# Tuning a nanobody against naphthalene 1,2-dioxygenase

The target is a protein chain from naphthalene 1,2-dioxygenase, an enzyme system that Pseudomonadota bacteria use to begin breaking down naphthalene. The site spans strands, loops and short helices, and it mixes many acidic side chains with nonpolar patches and a couple of arginines.

Target sequence: MSGDWIDVAAQTDLPDNDVVAVRAGNGEIALYAVDGTVYATDNVCTHGNARLCDGFLEGAEIECPLHQGRFDVRTGQALCAPLTDDLRTYPVKIADGRVFVQVG

Starting nanobody: QVQLVESGGGLVQAGGSLRLSCAASGFPVRYYAIAWFRRAPGKEREFVAYITPVDDSTEYTDSVKGRFTISRDHAKNTVSLQMNSLRPEDTAVYYCAKVKWRGGEPHLYWGQGTRVTVSA

In silico complex, binder last:
């Protein structure tokens, strides 16, 4: 059993097939809506200070605005190897029209 | 429907100030990066200032640092650009934008712009 579930957004604020940024505890989290499923990763790209919420989400892939590297948002996997570390992902649940992320 | 409307432009003498406003509808600005760009006569649009979601961190192009301040008002769903110590080279149409980046190029959702003219 890891960390608390934190209410981070209204579900209606999440546009389909796009990314937004929210705060969850001390962390900055990117939320991605991919074909009706919400995923969560760190919002800061692993190899720079670029924010992933500023990038384009294509399918399940997010492109870093600074280096054009891509990550799979469902798994955090860096797709432009080999020097880019994977993103940390977080569990997500939807309850009563709200989006929760588990951090901790 | 996403919409951004800029206002606050006008004619001002060098050394003067203006405050531009960007009113958003169709999305809450607090979840997105919002930027100001400008287009001088005969030139391409250029980045001016940027405010991030979450912590409201800001970045500025070098030529406006110390003179321009970008800020966000969550209750009014607006972003503002306070422009002090204006110079003739700041003359441009100013656009606010919701910014996304792909392939190193900005993809922008922006309004009609507001004209700023700085006379010598």
């Amino acid at each position: 059993m890891s960390g608390d579930w934190i209410d981070v957004a209204a579900q209606t604020d999440l546009p389909d097939n796009d990314v937004v940024a929210v705060r969850a505890g001390n962390g900055e989290i990117a939320l991605y809506a991919v074909d009706g499923t919400v995923y969560a990763t760190d919002n800061v790209c692993t190899h720079g200070n670029a924010r992933l919420c500023d990038g384009f989400l294509e399918g399940a892939e997010i492109e870093c605005p600074l280096h054009q590297g891509r990550f799979d948002v469902r798994t955090g996997q860096a797709l432009c190897a080999p020097l880019t570390d994977d993103l940390r992902t977080y569990p997500v649940k939807i309850a009563d029209g709200r989006v929760f992320v588990q951090v901790g | 429907q996403v919409q951004l409307v800029e206002s606050g432009g006008g004619l001002v003498q060098a050394g003067g100030s203006l405050r531009l406003s960007c009113a958003a509808s169709g999305f809450p600005v607090r979840y997105y990066a919002i930027a100001w760009f400008r287009r001088a006569p005969g030139k391409e649009r250029e980045f001016v200032a940027y405010i991030t979601p979450v912590d409201d961190s800001t970045e500025y192009t070098d030529s406006v640092k110390g003179r321009f301040t970008i800020s966000r008002d969550h209750a009014k769903n607006t972003v503002s650009l306070q422009m002090n110590s204006l110079r003739p080279e700041d003359t441009a149409v100013y656009y606010c934008a919701k910014v996304k980046w792909r392939g190193g190029e900005p993809h922008l959702y922006w309004g009609q712009g507001t004209r700023v003219t700085v006379s010598a």

The structures and binding outcomes described here all come from computer prediction, not from measurement. Residues are numbered sequentially along each chain, without an antibody numbering scheme. Every mutation is in the binder, and each variant is built on and compared with the current lead, initially the starting nanobody.

Variant 1. T52S+V99Y changes a CDR2 threonine that grazes target R51 and a CDR3 valine that grazes target D54. The variant ranks worse and is set aside. It has no reliable predicted pose, so contacts cannot explain the decline, and neither mutation can be singled out.

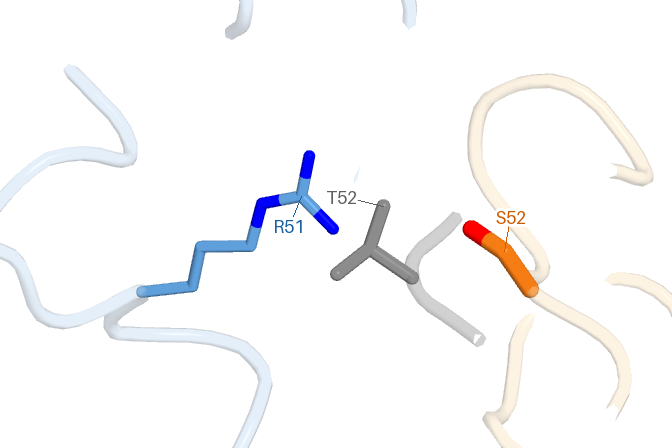
T52S beside target R51, with the old side chain in gray, the new one in orange and the target in blue. Only one of the repeated predictions is pictured each time, with dashes for its possible hydrogen bonds; the text counts only contacts that most of the models share.

Variant 2. P28L+W101S replaces a CDR1 proline resting against target D13 and a CDR3 tryptophan that touches target D54 and P65, with backbone hydrogen bonds to D54 and F56. Predicted affinity increases, making this the current lead. L28 still meets target D13, and S101 keeps the D54 backbone bond and the P65 contact. Binder Y32 gains a hydrogen bond to target D18, while target E63 trades a bond with binder G103 for a salt bridge with binder R102. Removing the bulky ring may let CDR3 settle differently, though either mutation could be responsible.

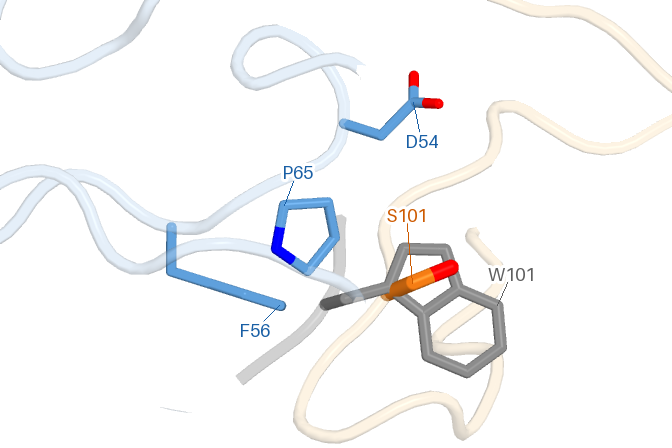
W101S with target D54, F56 and P65.

Variant 3. S101I puts a branched, nonpolar side chain on the residue that bonds to target D54 and touches P65. Predicted affinity is essentially unchanged, so serine stays. Isoleucine keeps both contacts, while target E63 switches back from binder R102 to G103. Position 101 seems to work mainly through its backbone.

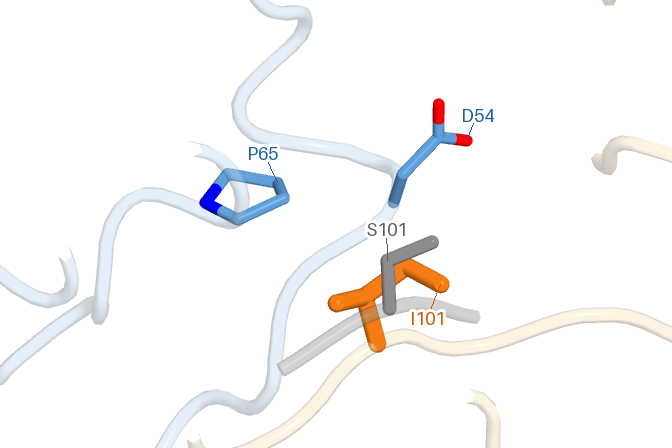
S101I with target D54 and P65.

Variant 4. P53R+K100V alters a CDR2 proline lying against target A21 and a CDR3 lysine. That lysine forms a salt bridge with target D18, hydrogen bonds to the backbone of C53 and G55, and touches D54 and F56. The variant ranks far worse and cannot be placed on the target with confidence. Valine lacks lysine's reach and charge, a likely cause, although P53R may also disturb CDR2.

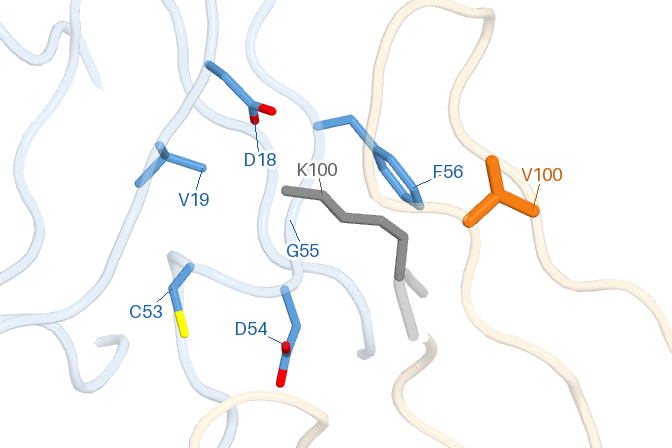
K100V among target D18, C53, D54, G55 and F56.

Variant 5. S57A+V99Y combines a change at a CDR2 serine that has no lasting target contact with another test of tyrosine at the fringe of target D54. The pair ranks better and becomes the current lead. Y99 now rests against target D54, A57 stays uninvolved, and binder S101 loses its packing against target P65. The ring's longer reach plausibly helps, but V99Y also appears in variant 1, so the partner mutation or the background evidently matters.

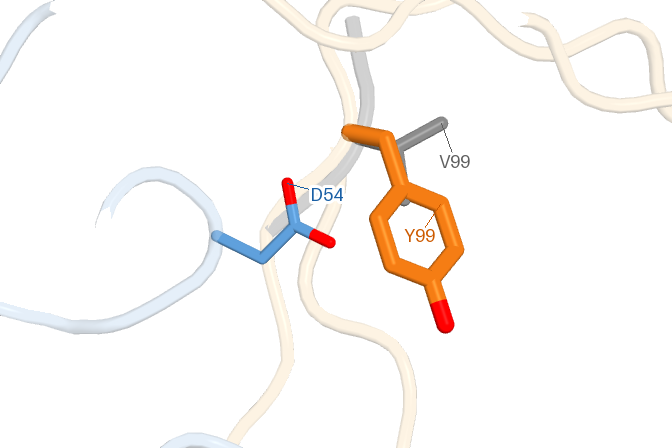
V99Y next to target D54.

Variant 6. R30G+K100I removes a CDR1 arginine with no consistent target partner, along with the lysine that pairs with target D18. Predicted affinity decreases sharply, and no dependable pose emerges. As in variant 4, a nonpolar residue at 100 cannot supply the lysine's polar bonds. That shared loss is suggestive, though glycine could also loosen CDR1.

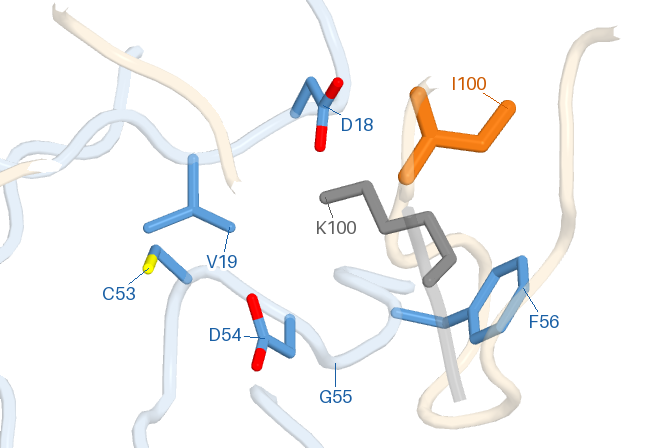
K100I laid onto the earlier design's pose, near target D18, C53, D54 and F56.

Variant 7. Y32R+R102Y exchanges a CDR1 tyrosine touching target V20 and a CDR3 arginine that lies against target F56, forms salt bridges with E58 and E63, and sits near R70. This ranks far worse, with no trustworthy pose to inspect. Tyrosine cannot replace those salt bridges, and arginine may suit the nonpolar V20 poorly, but the two effects cannot be separated.

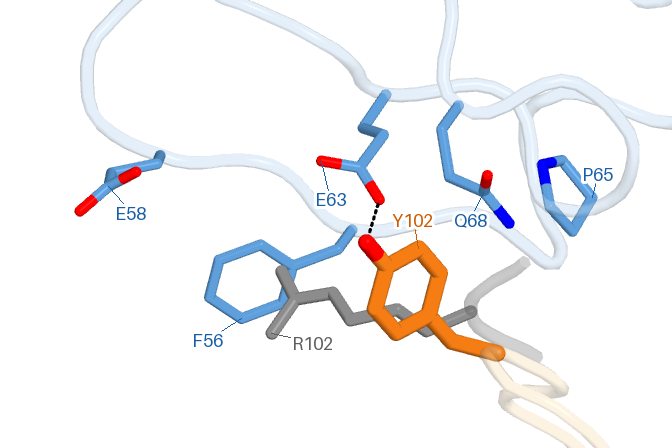
R102Y with target F56, E58, E63, P65 and Q68.

Variant 8. V54F enlarges a CDR2 valine nestled against target A21, V22, R23 and E28. Predicted affinity decreases, and valine stays. Phenylalanine keeps those contacts except A21, while binder T52 and D55 both lose hold of target R51, breaking a salt bridge. The ring is probably too large to fit without displacing the loop.

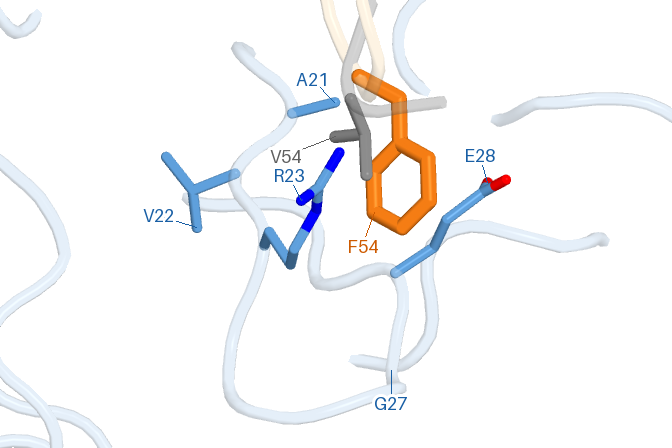
V54F against target A21, V22, R23 and E28.

Variant 9. A33R lengthens a CDR1 alanine that only just reaches target D54. Predicted affinity increases, and the variant takes over as the current lead. R33 lies along target D54 and forms a salt bridge with it, while binder Y50 loses its hydrogen bond there. Binder Y32, V54 and R102 gain contacts with target V19, R23 and Q68, respectively. The new charge pair appears to outweigh any repulsion from nearby target R51.

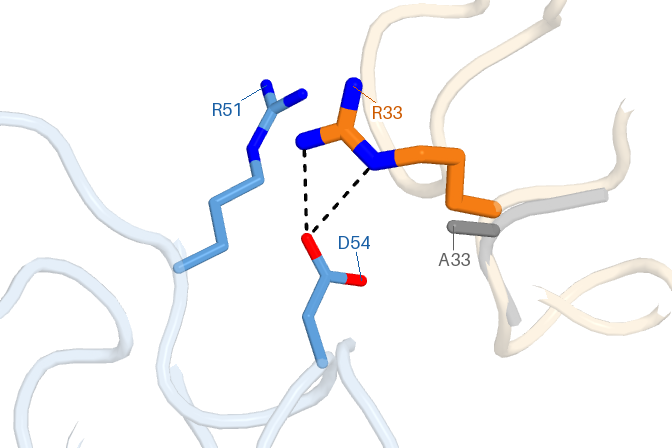
A33R with target R51 and D54.

Variant 10. R33Y+Y99W changes two neighbors of target D54: the arginine paired with it and the tyrosine that now only brushes it. The result ranks worse. Y33 touches target D54 and hydrogen bonds to R51, W99 remains marginal, and binder Y31 and Y32 lose bonds to the target backbone. Losing the salt bridge is a plausible cause, though tryptophan's bulk may contribute.

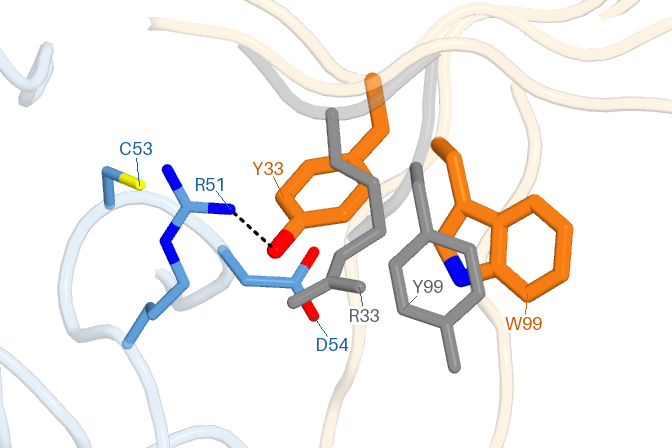
R33Y+Y99W near target R51, C53 and D54.

Variant 11. R33K+V54F swaps the arginine at target D54 for another positive residue and again enlarges the valine beside target A21, V22, R23 and E28. There is a large decrease in predicted affinity. K33 scarcely reaches D54, and although F54 keeps the valine's packing partners, binder Y31 and Y32 lose bonds to the target backbone. V54F alone hurts an earlier lead less, which suggests that lysine is a poor substitute for arginine here.

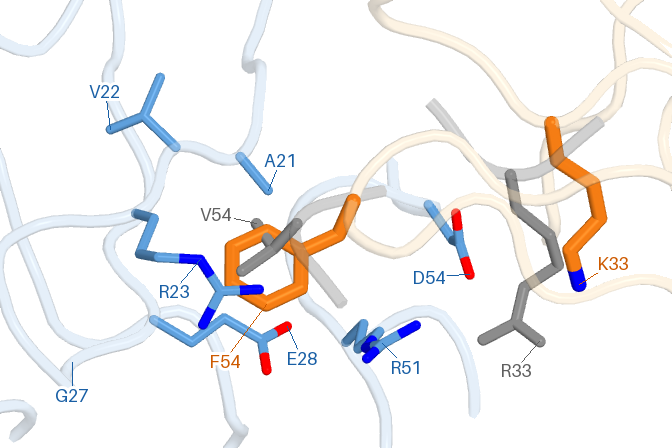
R33K+V54F with target A21, V22, R23, E28, R51 and D54.

Variant 12. L108G strips the side chain from a CDR3 leucine that makes no sustained contact with the target. It ranks better and is carried forward as the current lead. Glycine makes no sustained contact either, so the interface does not explain the gain. Extra backbone freedom in CDR3 is one possibility.

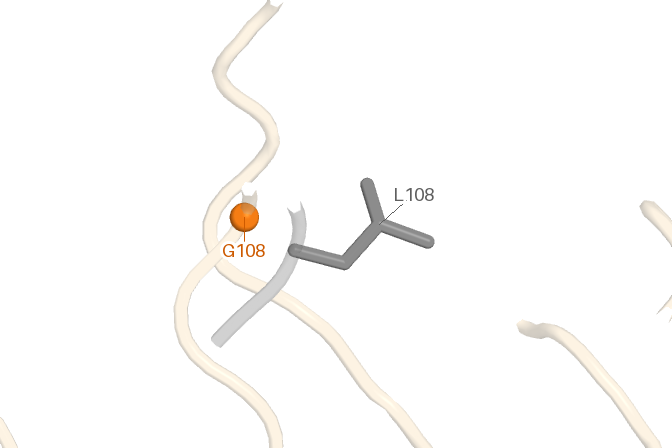
L108G, with no target residue close enough to draw.

Variant 13. Y31L+G103S replaces a CDR1 tyrosine that touches target A9, D13, V20 and V22 and hydrogen bonds to D13 and A21, plus a CDR3 glycine whose backbone bonds to target P65. Predicted affinity decreases. L31 keeps the A21 backbone bond but loses A9, V22 and the D13 hydrogen bond. S103 keeps its bond and adds one to target Q68, and binder R30 gains a salt bridge with target D13. The lost tyrosine contacts seem the likelier cause, though neither mutation is tested alone.

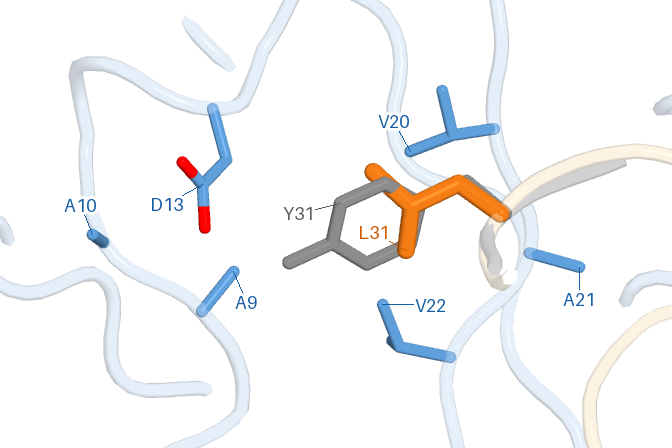
Y31L among target A9, D13, V20, A21 and V22.

Variant 14. R33E reverses the charge of the residue that pairs with target D54 and sits near target R51. The variant ranks far worse. E33 still touches D54, now placing two negative charges together, and binder D55 loses its salt bridge with target R51. Repulsion is the likely explanation, with D54 apparently mattering more to this position than R51 does.

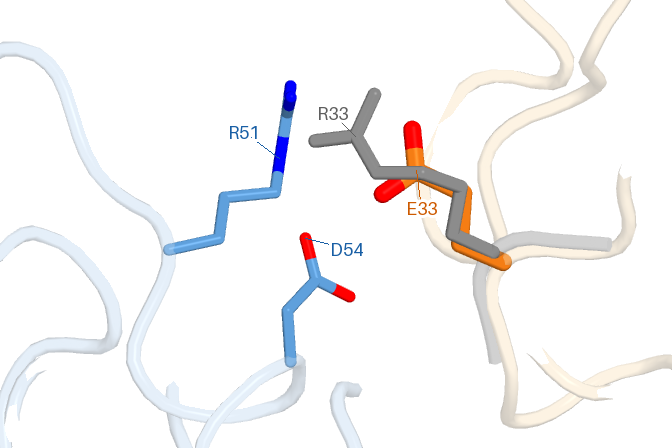
R33E with target R51 and D54.

Variant 15. Y99H+Y109D replaces two CDR3 tyrosines, the first resting on target D54 and the second without a regular target contact. The pair ranks worse. H99 only skims D54, D109 finds no partner, and binder S101 loses a hydrogen bond to target P65. The smaller ring may fit less snugly, or an extra negative charge may be unwelcome near this acidic site.

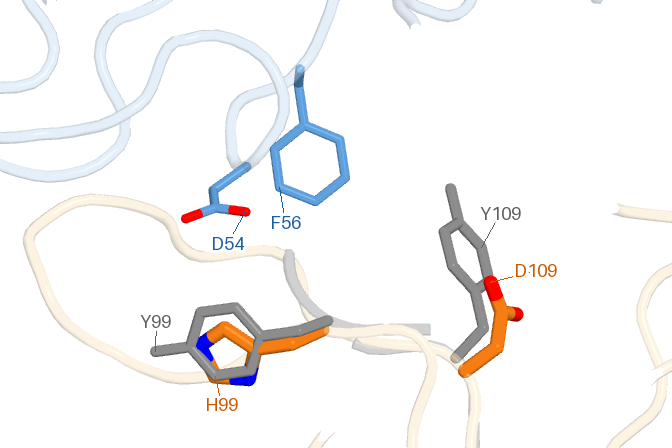
Y99H+Y109D with target D54 and F56.

Variant 16. K100H changes only the lysine that pairs with target D18 and bonds to the backbone of C53 and G55. Predicted affinity decreases. Histidine still touches target D54 and F56 and bonds to the backbone at D54 and G55, but the salt bridge is gone, and a new hydrogen bond from binder Y32 to target D18 does not appear to compensate. This points to a need for length and positive charge at 100.

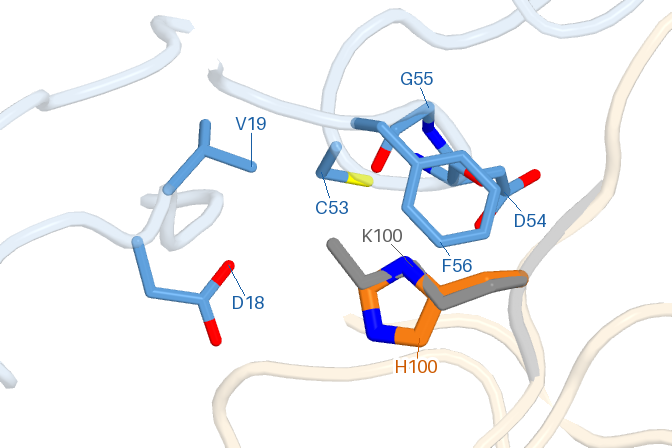
K100H among target D18, C53, D54, G55 and F56.

Variant 17. Y32L replaces the CDR1 tyrosine that lies against target V19 and V20 and hydrogen bonds to the V19 backbone. It ranks about level with the current lead, which is kept. Leucine makes only glancing contact with target V19, V20 and C53, so the tyrosine's contacts may be worth less than they appear.

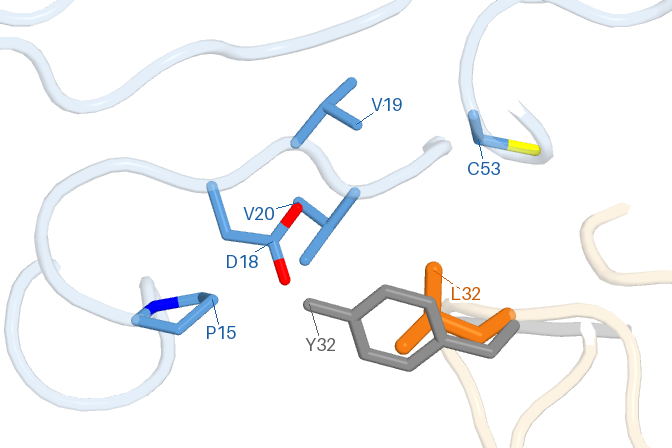
Y32L near target P15, D18, V19, V20 and C53.

The best design overall is variant 12, which carries P28L+A33R+S57A+V99Y+W101S+L108G. It ranks far better than the starting nanobody, and its interface is predicted with confidence.

Final sequence: QVQLVESGGGLVQAGGSLRLSCAASGFLVRYYRIAWFRRAPGKEREFVAYITPVDDATEYTDSVKGRFTISRDHAKNTVSLQMNSLRPEDTAVYYCAKYKSRGGEPHGYWGQGTRVTVSA

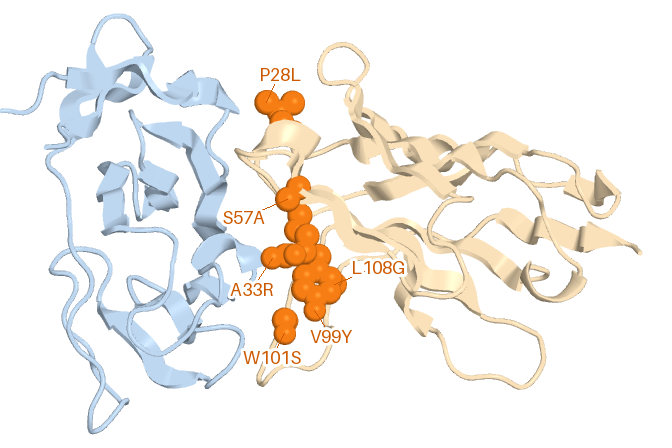
The final complex, with the target in pale blue, the binder in pale orange and side chains that differ from the start as orange spheres.

For this target, the predictions favor long, positive side chains that reach particular acids. The clearest cases are binder R33 at target D54 and binder K100 at target D18, each supported by a single mutation. Binder R102, spanning target E58 and E63, probably belongs with them, although it is only changed as part of a pair.

Around those charges, the predictions favor a compact valine at binder position 54 and, on less direct evidence, tyrosines at 31, over target D13, V20 and V22, and at 99, against target D54. Elsewhere in the binder, position 101 bonds through its backbone and accepts serine or isoleucine, position 32 tolerates leucine, and glycine is preferred to leucine at 108 for reasons the contacts do not show. The binder changes that the predictions argue against are a negative charge at 33, a bulky ring at 54 and a shorter, uncharged residue at 100. Even lysine at 33 looks risky, since a positive charge seems to help most when it actually reaches its partner.